User: The target is a GNAT family acetyltransferase from Actinoplanes: MWRGEAAYMKQVEPEHEAGWVAAADRNLAGWIAGLERTLILEADGEPAGYAAWAVTDGRAVLTTIHVFAAFRRRGRGGALLQAYVNDARTFGHKALALAVLRGNPAETLYVRHGFEHTHDQGQYKHYALTLT

The starting minibinder is: MKKFRIRRLKTKNPEELKKSLMELMSVLLRAQLPSLSKKILEEFIELFQEKIPKFFAKIEKDKNFKFSQ

Predicted structure:
Amino acid sequence: MWRGEAAYMKQVEPEHEAGWVAAADRNLAGWIAGLERTLILEADGEPAGYAAWAVTDGRAVLTTIHVFAAFRRRGRGGALLQAYVNDARTFGHKALALAVLRGNPAETLYVRHGFEHTHDQGQYKHYALTLT
Amino acid sequence: MKKFRIRRLKTKNPEELKKSLMELMSVLLRAQLPSLSKKILEEFIELFQEKIPKFFAKIEKDKNFKFSQ
């Protein structure tokens, strides 16, 4: 069973396959526009995970964070989350945000790194971190 | 104990940008492999490979486009 910063993604998003194909042009354009805000986790020279963030309403929003199942080890998800925080700080952002699906164990990781719950929207819990 | 590091994708010039986009595509496909049908994965690969050269040709004609780190 896959475990780590995100719950089993396929179980949560099975409908997204068709939506993903239909939105491919928009996704490609968005990924290209956000390449400089994409971080790669490497283990022994091999890609092991990634994170990406974007600016939305003046906030640095973590849009994706993932460590591949074969590379999940204690501390790697936290290192990648901290790298996003540091990257946003380097760009001068002090307001960071993310949303996590209710019941996702990655919530513990966000809380340990100082993120605080702000509100709920549907099945998502929203968290924020204000940097000093 | 395995070594690890975290790095940004390189976007300084068109060659680095293209390599970075292909690397991003690779990690996205790997993240979704357990959850995507083979047919959908093949369509995703083809779509990206088809669209990447067209996007770079468009960028090359738009002199206001900026590459950044």

Where do they meet?

Model: Every structure and outcome here is a prediction, with no binding measurements behind it. The binder's strand pairs with the target's strand around I40 and E42. Its two helices cover a hydrophobic target patch including L28, W31, I32, L35 and Y50, with acidic D25 at the edge.

User: What comes of changing the binder's K to Y at position 2 and K to R at position 51?

Model: This variant is expected to enhance affinity and becomes the working design. Loop residue K2 only grazes target D44, whereas the tyrosine ring rests against target A43, F71 and R74. In the second helix, R51 preserves the salt bridge to target D25. The pose also shifts, so the credit cannot be assigned.

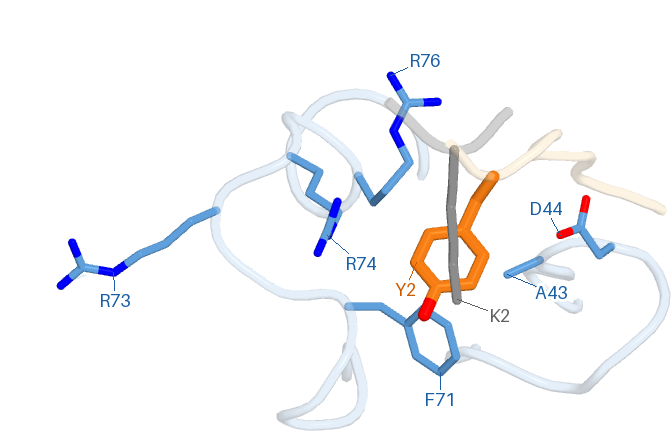
K to Y at position 2, with the old side chain gray, the new one orange, and target residues including A43, F71 and R74 blue. In every panel, a dashed line is a polar contact in that particular model; a bond that most other predictions lack is treated as absent in the text.

User: Building on that, what about R to Y at position 30 and F to V at position 67?

Model: The pair is expected to reduce affinity and is dropped. In the first helix, Y30 still meets target F68 but lacks arginine's hydrogen bond to the target P47 backbone. In the tail, the smaller valine loses phenylalanine's packing against target A29, I32 and A33. Either loss could matter.

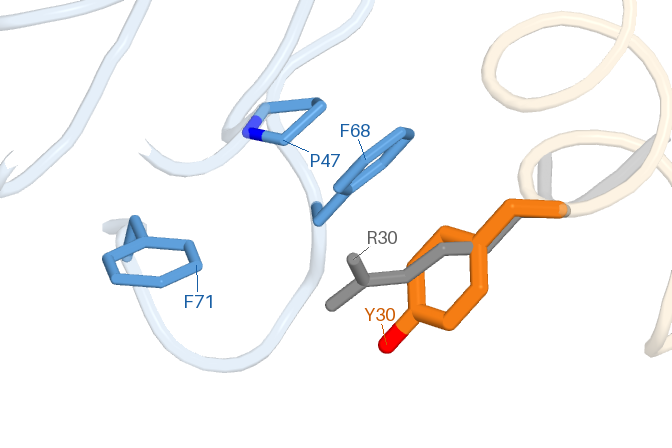
R to Y at position 30, near target P47, F68 and F71.

User: And F to H at position 44 with F to Y at position 55?

Model: Predicted affinity hardly moves, so neither second-helix substitution is kept. H44 gives up contact with target W2. Y55 retains the ring's packing on target L28, A29 and I32, though not D25.

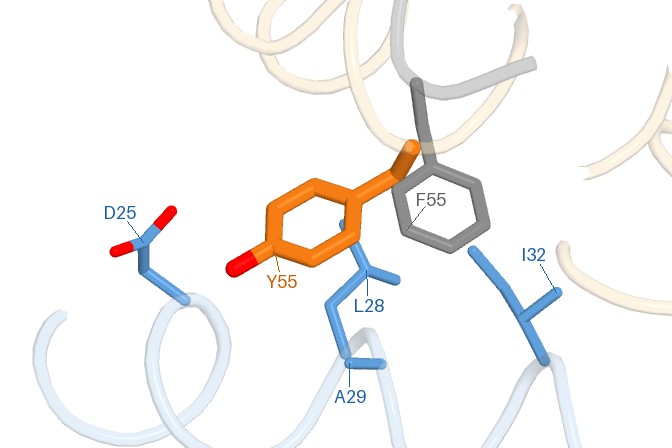
F to Y at position 55, with the old binder overlaid on the new pose beside target D25, L28, A29 and I32.

User: Suppose F to H at position 44 comes with Q to M at position 32?

Model: Again affinity is expected to hold steady, and the working design stands. Both helical positions lose contact with target W2, suggesting that this loop residue offers little anchorage.

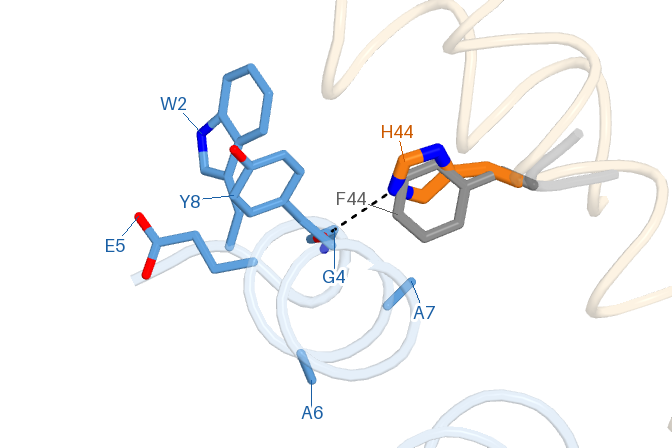
F to H at position 44, near target W2 and Y8.

User: How about F to E at position 4 and F to I at position 48?

Model: Reduced affinity is expected, so both are set aside. On the strand, E4 forms a salt bridge with target R76 but loses the ring's contacts with target A43, F71 and R74, as does binder Y2. In the second helix, I48 reaches only target W31, where phenylalanine also meets W2, A24 and L28. The charge pair apparently cannot repay the lost packing.

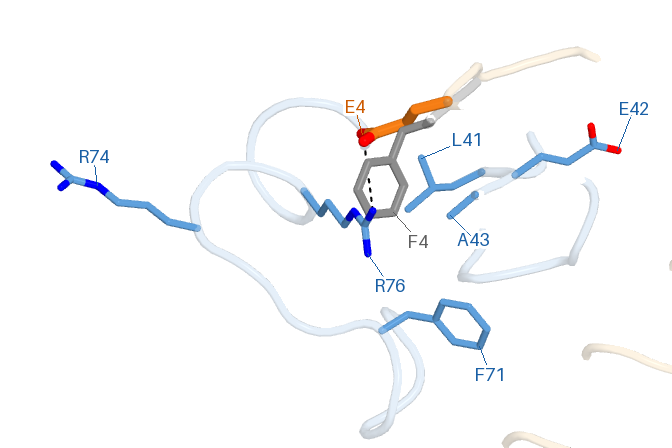
F to E at position 4, near target L41, F71, R74 and R76.

User: What of M to F at position 1 and L to K at position 33?

Model: Expected affinity stays level, and neither is adopted. Both loop positions are peripheral: before and after, position 1 just brushes target D44 and position 33 has no lasting partner.

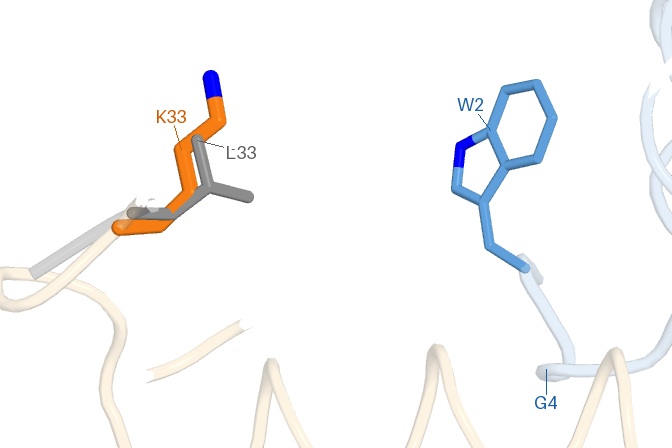
L to K at position 33, with target W2 and G4.

User: And R to T at position 8 with E to A at position 43?

Model: No real change in affinity is predicted, so the working design remains. On the strand, threonine forfeits arginine's salt bridge to target D87, hydrogen bond to E36 and packing on L39 and F91. The second helix's new alanine picks up target W2. These contacts do not explain why the losses cost so little.

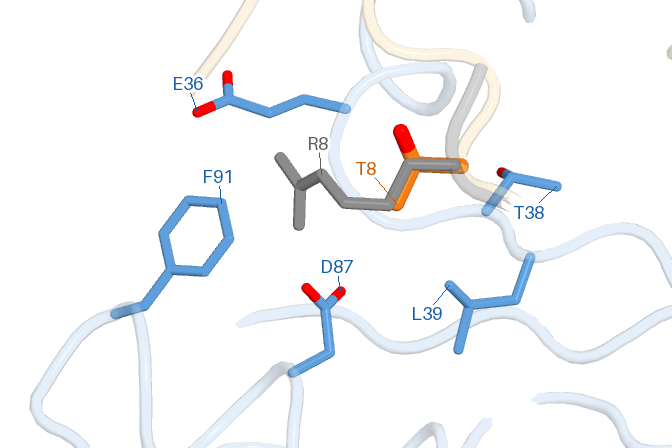
R to T at position 8, near target E36, L39, D87 and F91.

User: What do V to T at position 27 and R to K at position 51 do?

Model: They are expected to reduce affinity and are discarded. First-helix V27 nestles among target I40, P47, Y50 and F68, while threonine retains only Y50. K51 still pairs with target D25 and adds packing, so a polar hydroxyl in a hydrophobic spot is the likelier cause.

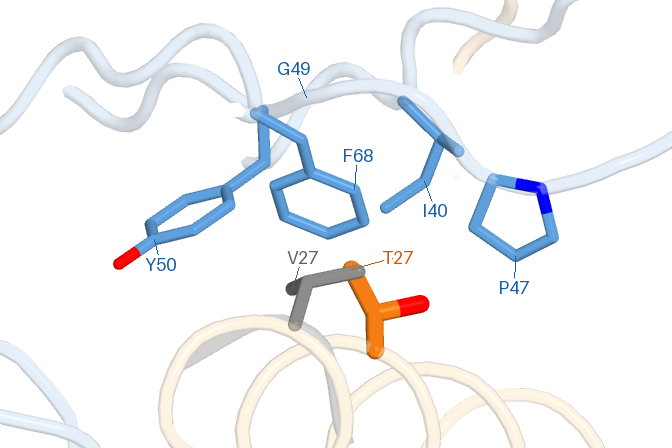
V to T at position 27, among target I40, P47, Y50 and F68.

User: And L to M at position 9 with R to E at position 30?

Model: A reduction in affinity is expected, and neither carries forward. Loop residue M9 keeps leucine's contacts with target T38 and I40 and adds L35. E30 loses the hydrogen bond to the target P47 backbone, since glutamate cannot donate one. That bond also vanishes in neutral variants, so arginine's charge or shape may matter more.

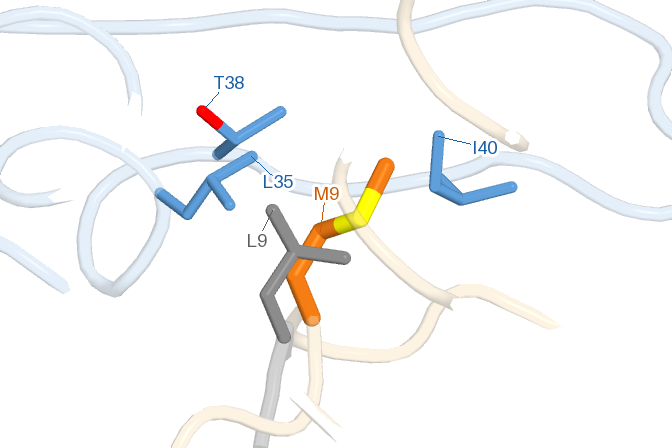
L to M at position 9, beside target L35, T38 and I40.

User: What about S to K at position 26 and F to Y at position 48?

Model: Together they are expected to enhance affinity, and both join the working design. Y48 keeps the ring against target A24, L28 and W31, leaves W2 and gains a hydrogen bond to N27. First-helix position 26 has no stable contact either way, making tyrosine's hydroxyl the more plausible contributor.

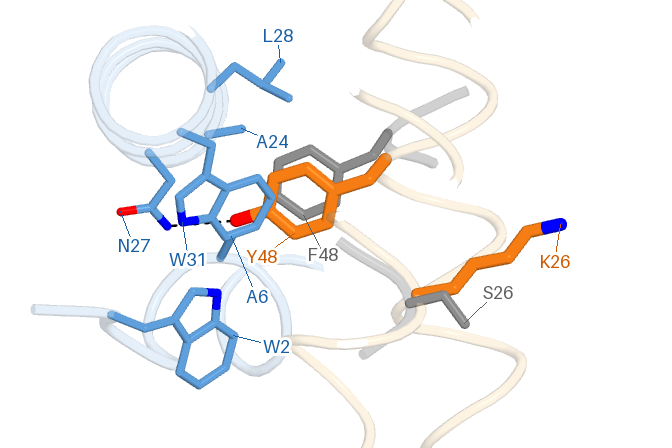
F to Y at position 48 and S to K at position 26, with target A24, N27, L28 and W31.

User: How do L to E at position 24 and F to W at position 56 fare?

Model: They are expected to reduce affinity sharply and are rejected. First-helix L24 lies against target W31 and L35, whereas glutamate holds neither, probably because a charge is costly to bury there. Binder L21 loses packing too. In the second helix, W56 sheds only a faint contact with target I32.

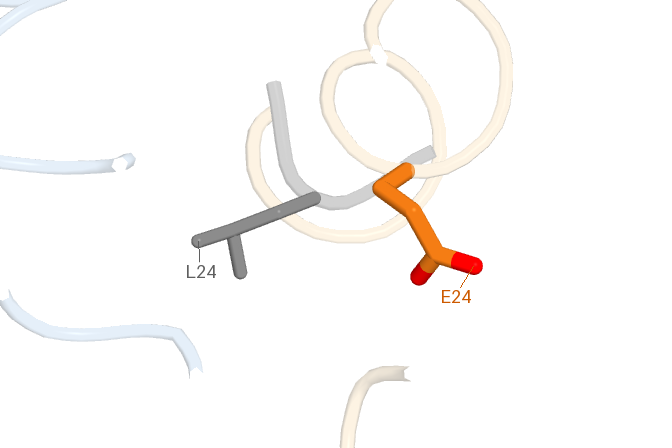
L to E at position 24, with the old binder overlaid on the new pose.

User: And F to M at position 4 with R to K at position 7?

Model: Affinity is predicted to be much the same, leaving the working design untouched. M4 keeps target L41, A43 and R76, trading F71 and R74 for E42. Further along the strand, K7 preserves the backbone bond to target I40 and the salt bridge to E42.

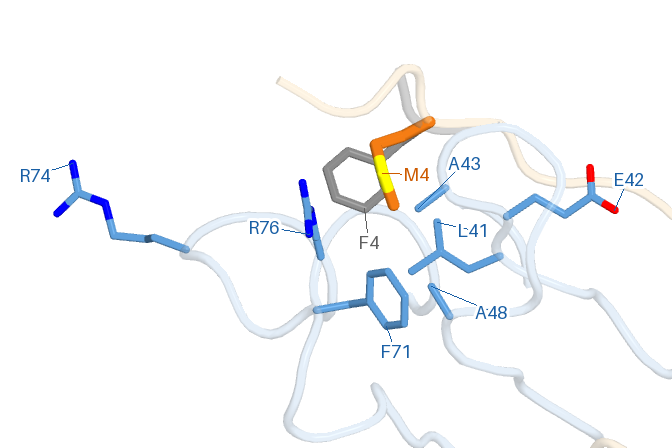
F to M at position 4, near target L41, E42, A43 and R76.

User: What follows from L to M at position 21 and R to F at position 51?

Model: Greatly reduced affinity is expected, so neither stays. First-helix M21 meets target L28, W31 and I32 just as leucine does. F51 finds target V21 and A24 but cannot form a salt bridge with D25, which is probably the main loss.

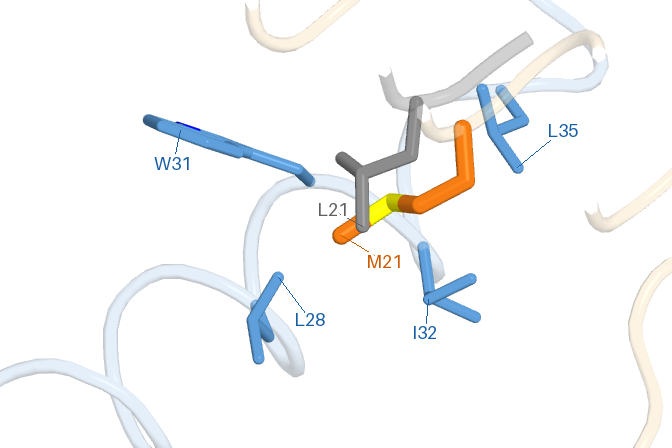
L to M at position 21, beside target L28, W31, I32 and L35.

User: And Y to E at position 2 with R to Q at position 7?

Model: This pair is expected to reduce affinity severely and is left behind. E2 exchanges tyrosine's packing for salt bridges to target R73 and R76, but sits near the like charge of D44. Q7 keeps its backbone bond while losing the salt bridge to target E42. Both may unsettle the strand, where K3 also loses a hydrogen bond to target D44.

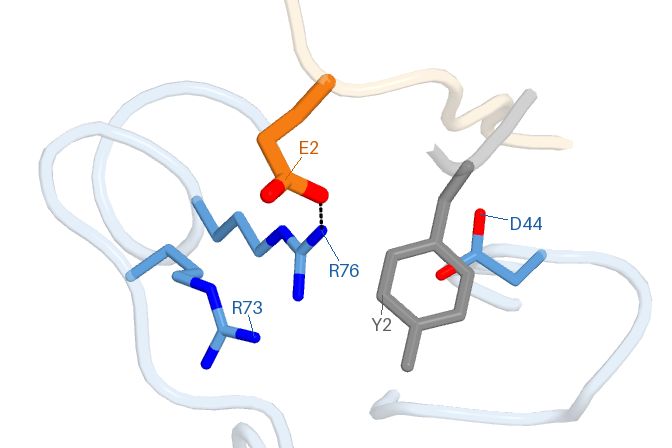
Y to E at position 2, with the old binder overlaid on the new pose near target D44, R73 and R76.

User: What about R to Q at position 8 and F to H at position 67?

Model: Predicted affinity is essentially unaltered, and neither is retained. Q8 replaces the salt bridge to target D87 with a hydrogen bond, and H67 lets go of target I32. Neither original side chain seems essential.

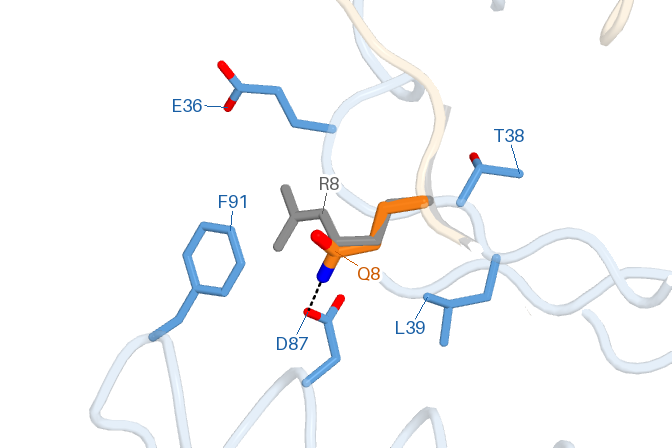
R to Q at position 8, near target L39, D87 and F91.

User: And Y to V at position 2 with L to M at position 21?

Model: They are expected to leave affinity about level, so the working design holds. V2 keeps target A43 but not F71 or R74, while M21 adds target L35 to leucine's contacts. This tolerance of methionine further implicates position 51 in the earlier large drop.

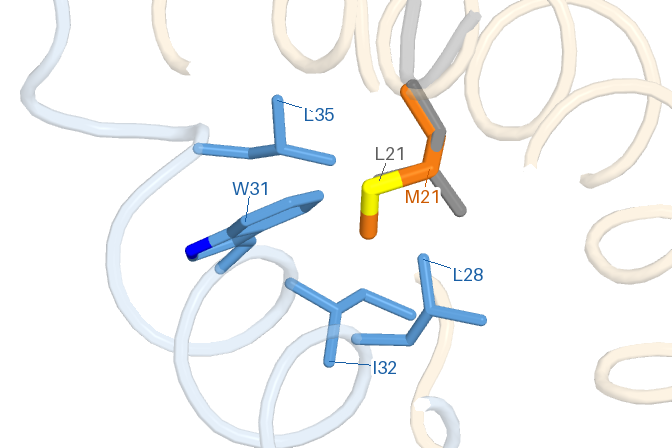
L to M at position 21, with target L28, W31, I32 and L35.

User: What happens with F to M at position 4 and L to V at position 28?

Model: Enhanced affinity is expected, and both enter the working design. M4 again trades target F71 and R74 for E42, while first-helix V28 meets target W31 and Y50 as leucine does. Binder L9 regains its backbone bond to target T38. The smaller valine may help the binder settle, but the contacts give no clear explanation.

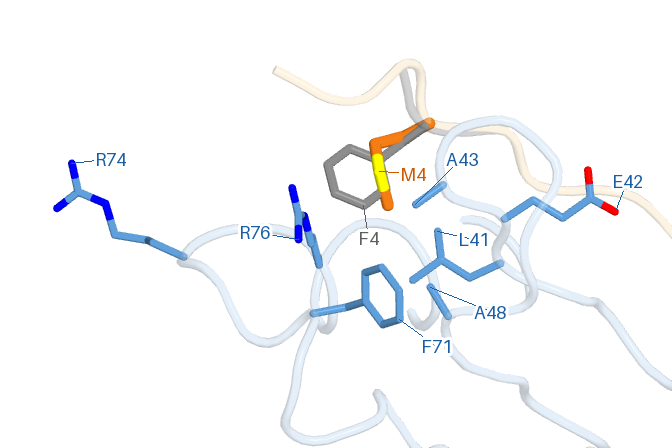
F to M at position 4, beside target L41, E42, A43 and R76.

User: Which design comes out best overall?

Model: That variant does, with predicted affinity far above the start. It carries Y2, M4, K26, V28, Y48 and R51: MYKMRIRRLKTKNPEELKKSLMELMKVVLRAQLPSLSKKILEEFIELYQERIPKFFAKIEKDKNFKFSQ

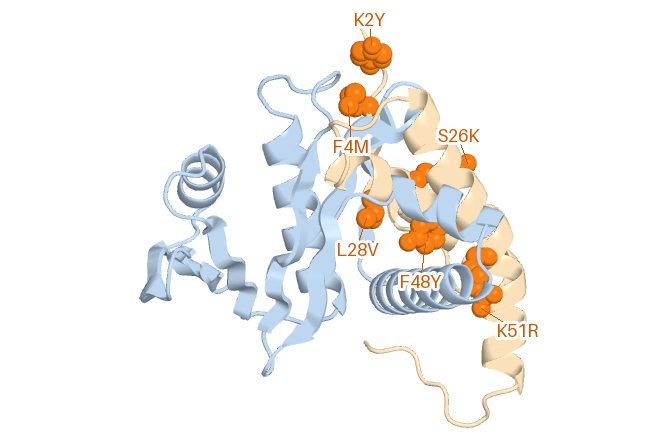
The final complex, with the target pale blue, the binder pale orange and side chains that differ from the start as orange spheres.

User: What does this target want from a binder?

Model: The predictions favor a strand bonded to the backbone of target T38, I40, E42 and D44, with hydrophobic side chains at binder positions 2, 4 and 6 and a positive charge at 7 facing target E42. On the helices, they favor nonpolar residues at 21, 24, 27 and 28 over the patch around target W31 and Y50, an aromatic ring at 55, tyrosine at 48 reaching target N27, and arginine at 30 and 51, the latter pairing with target D25. Binder positions 1, 8, 33 and 44 appear tolerant.

Because the substitutions come in pairs, these individual preferences are inferences. The predictions argue against glutamate at binder positions 2, 4, 24 or 30, a polar residue at 27, and removing the positive charge at 7 or 51.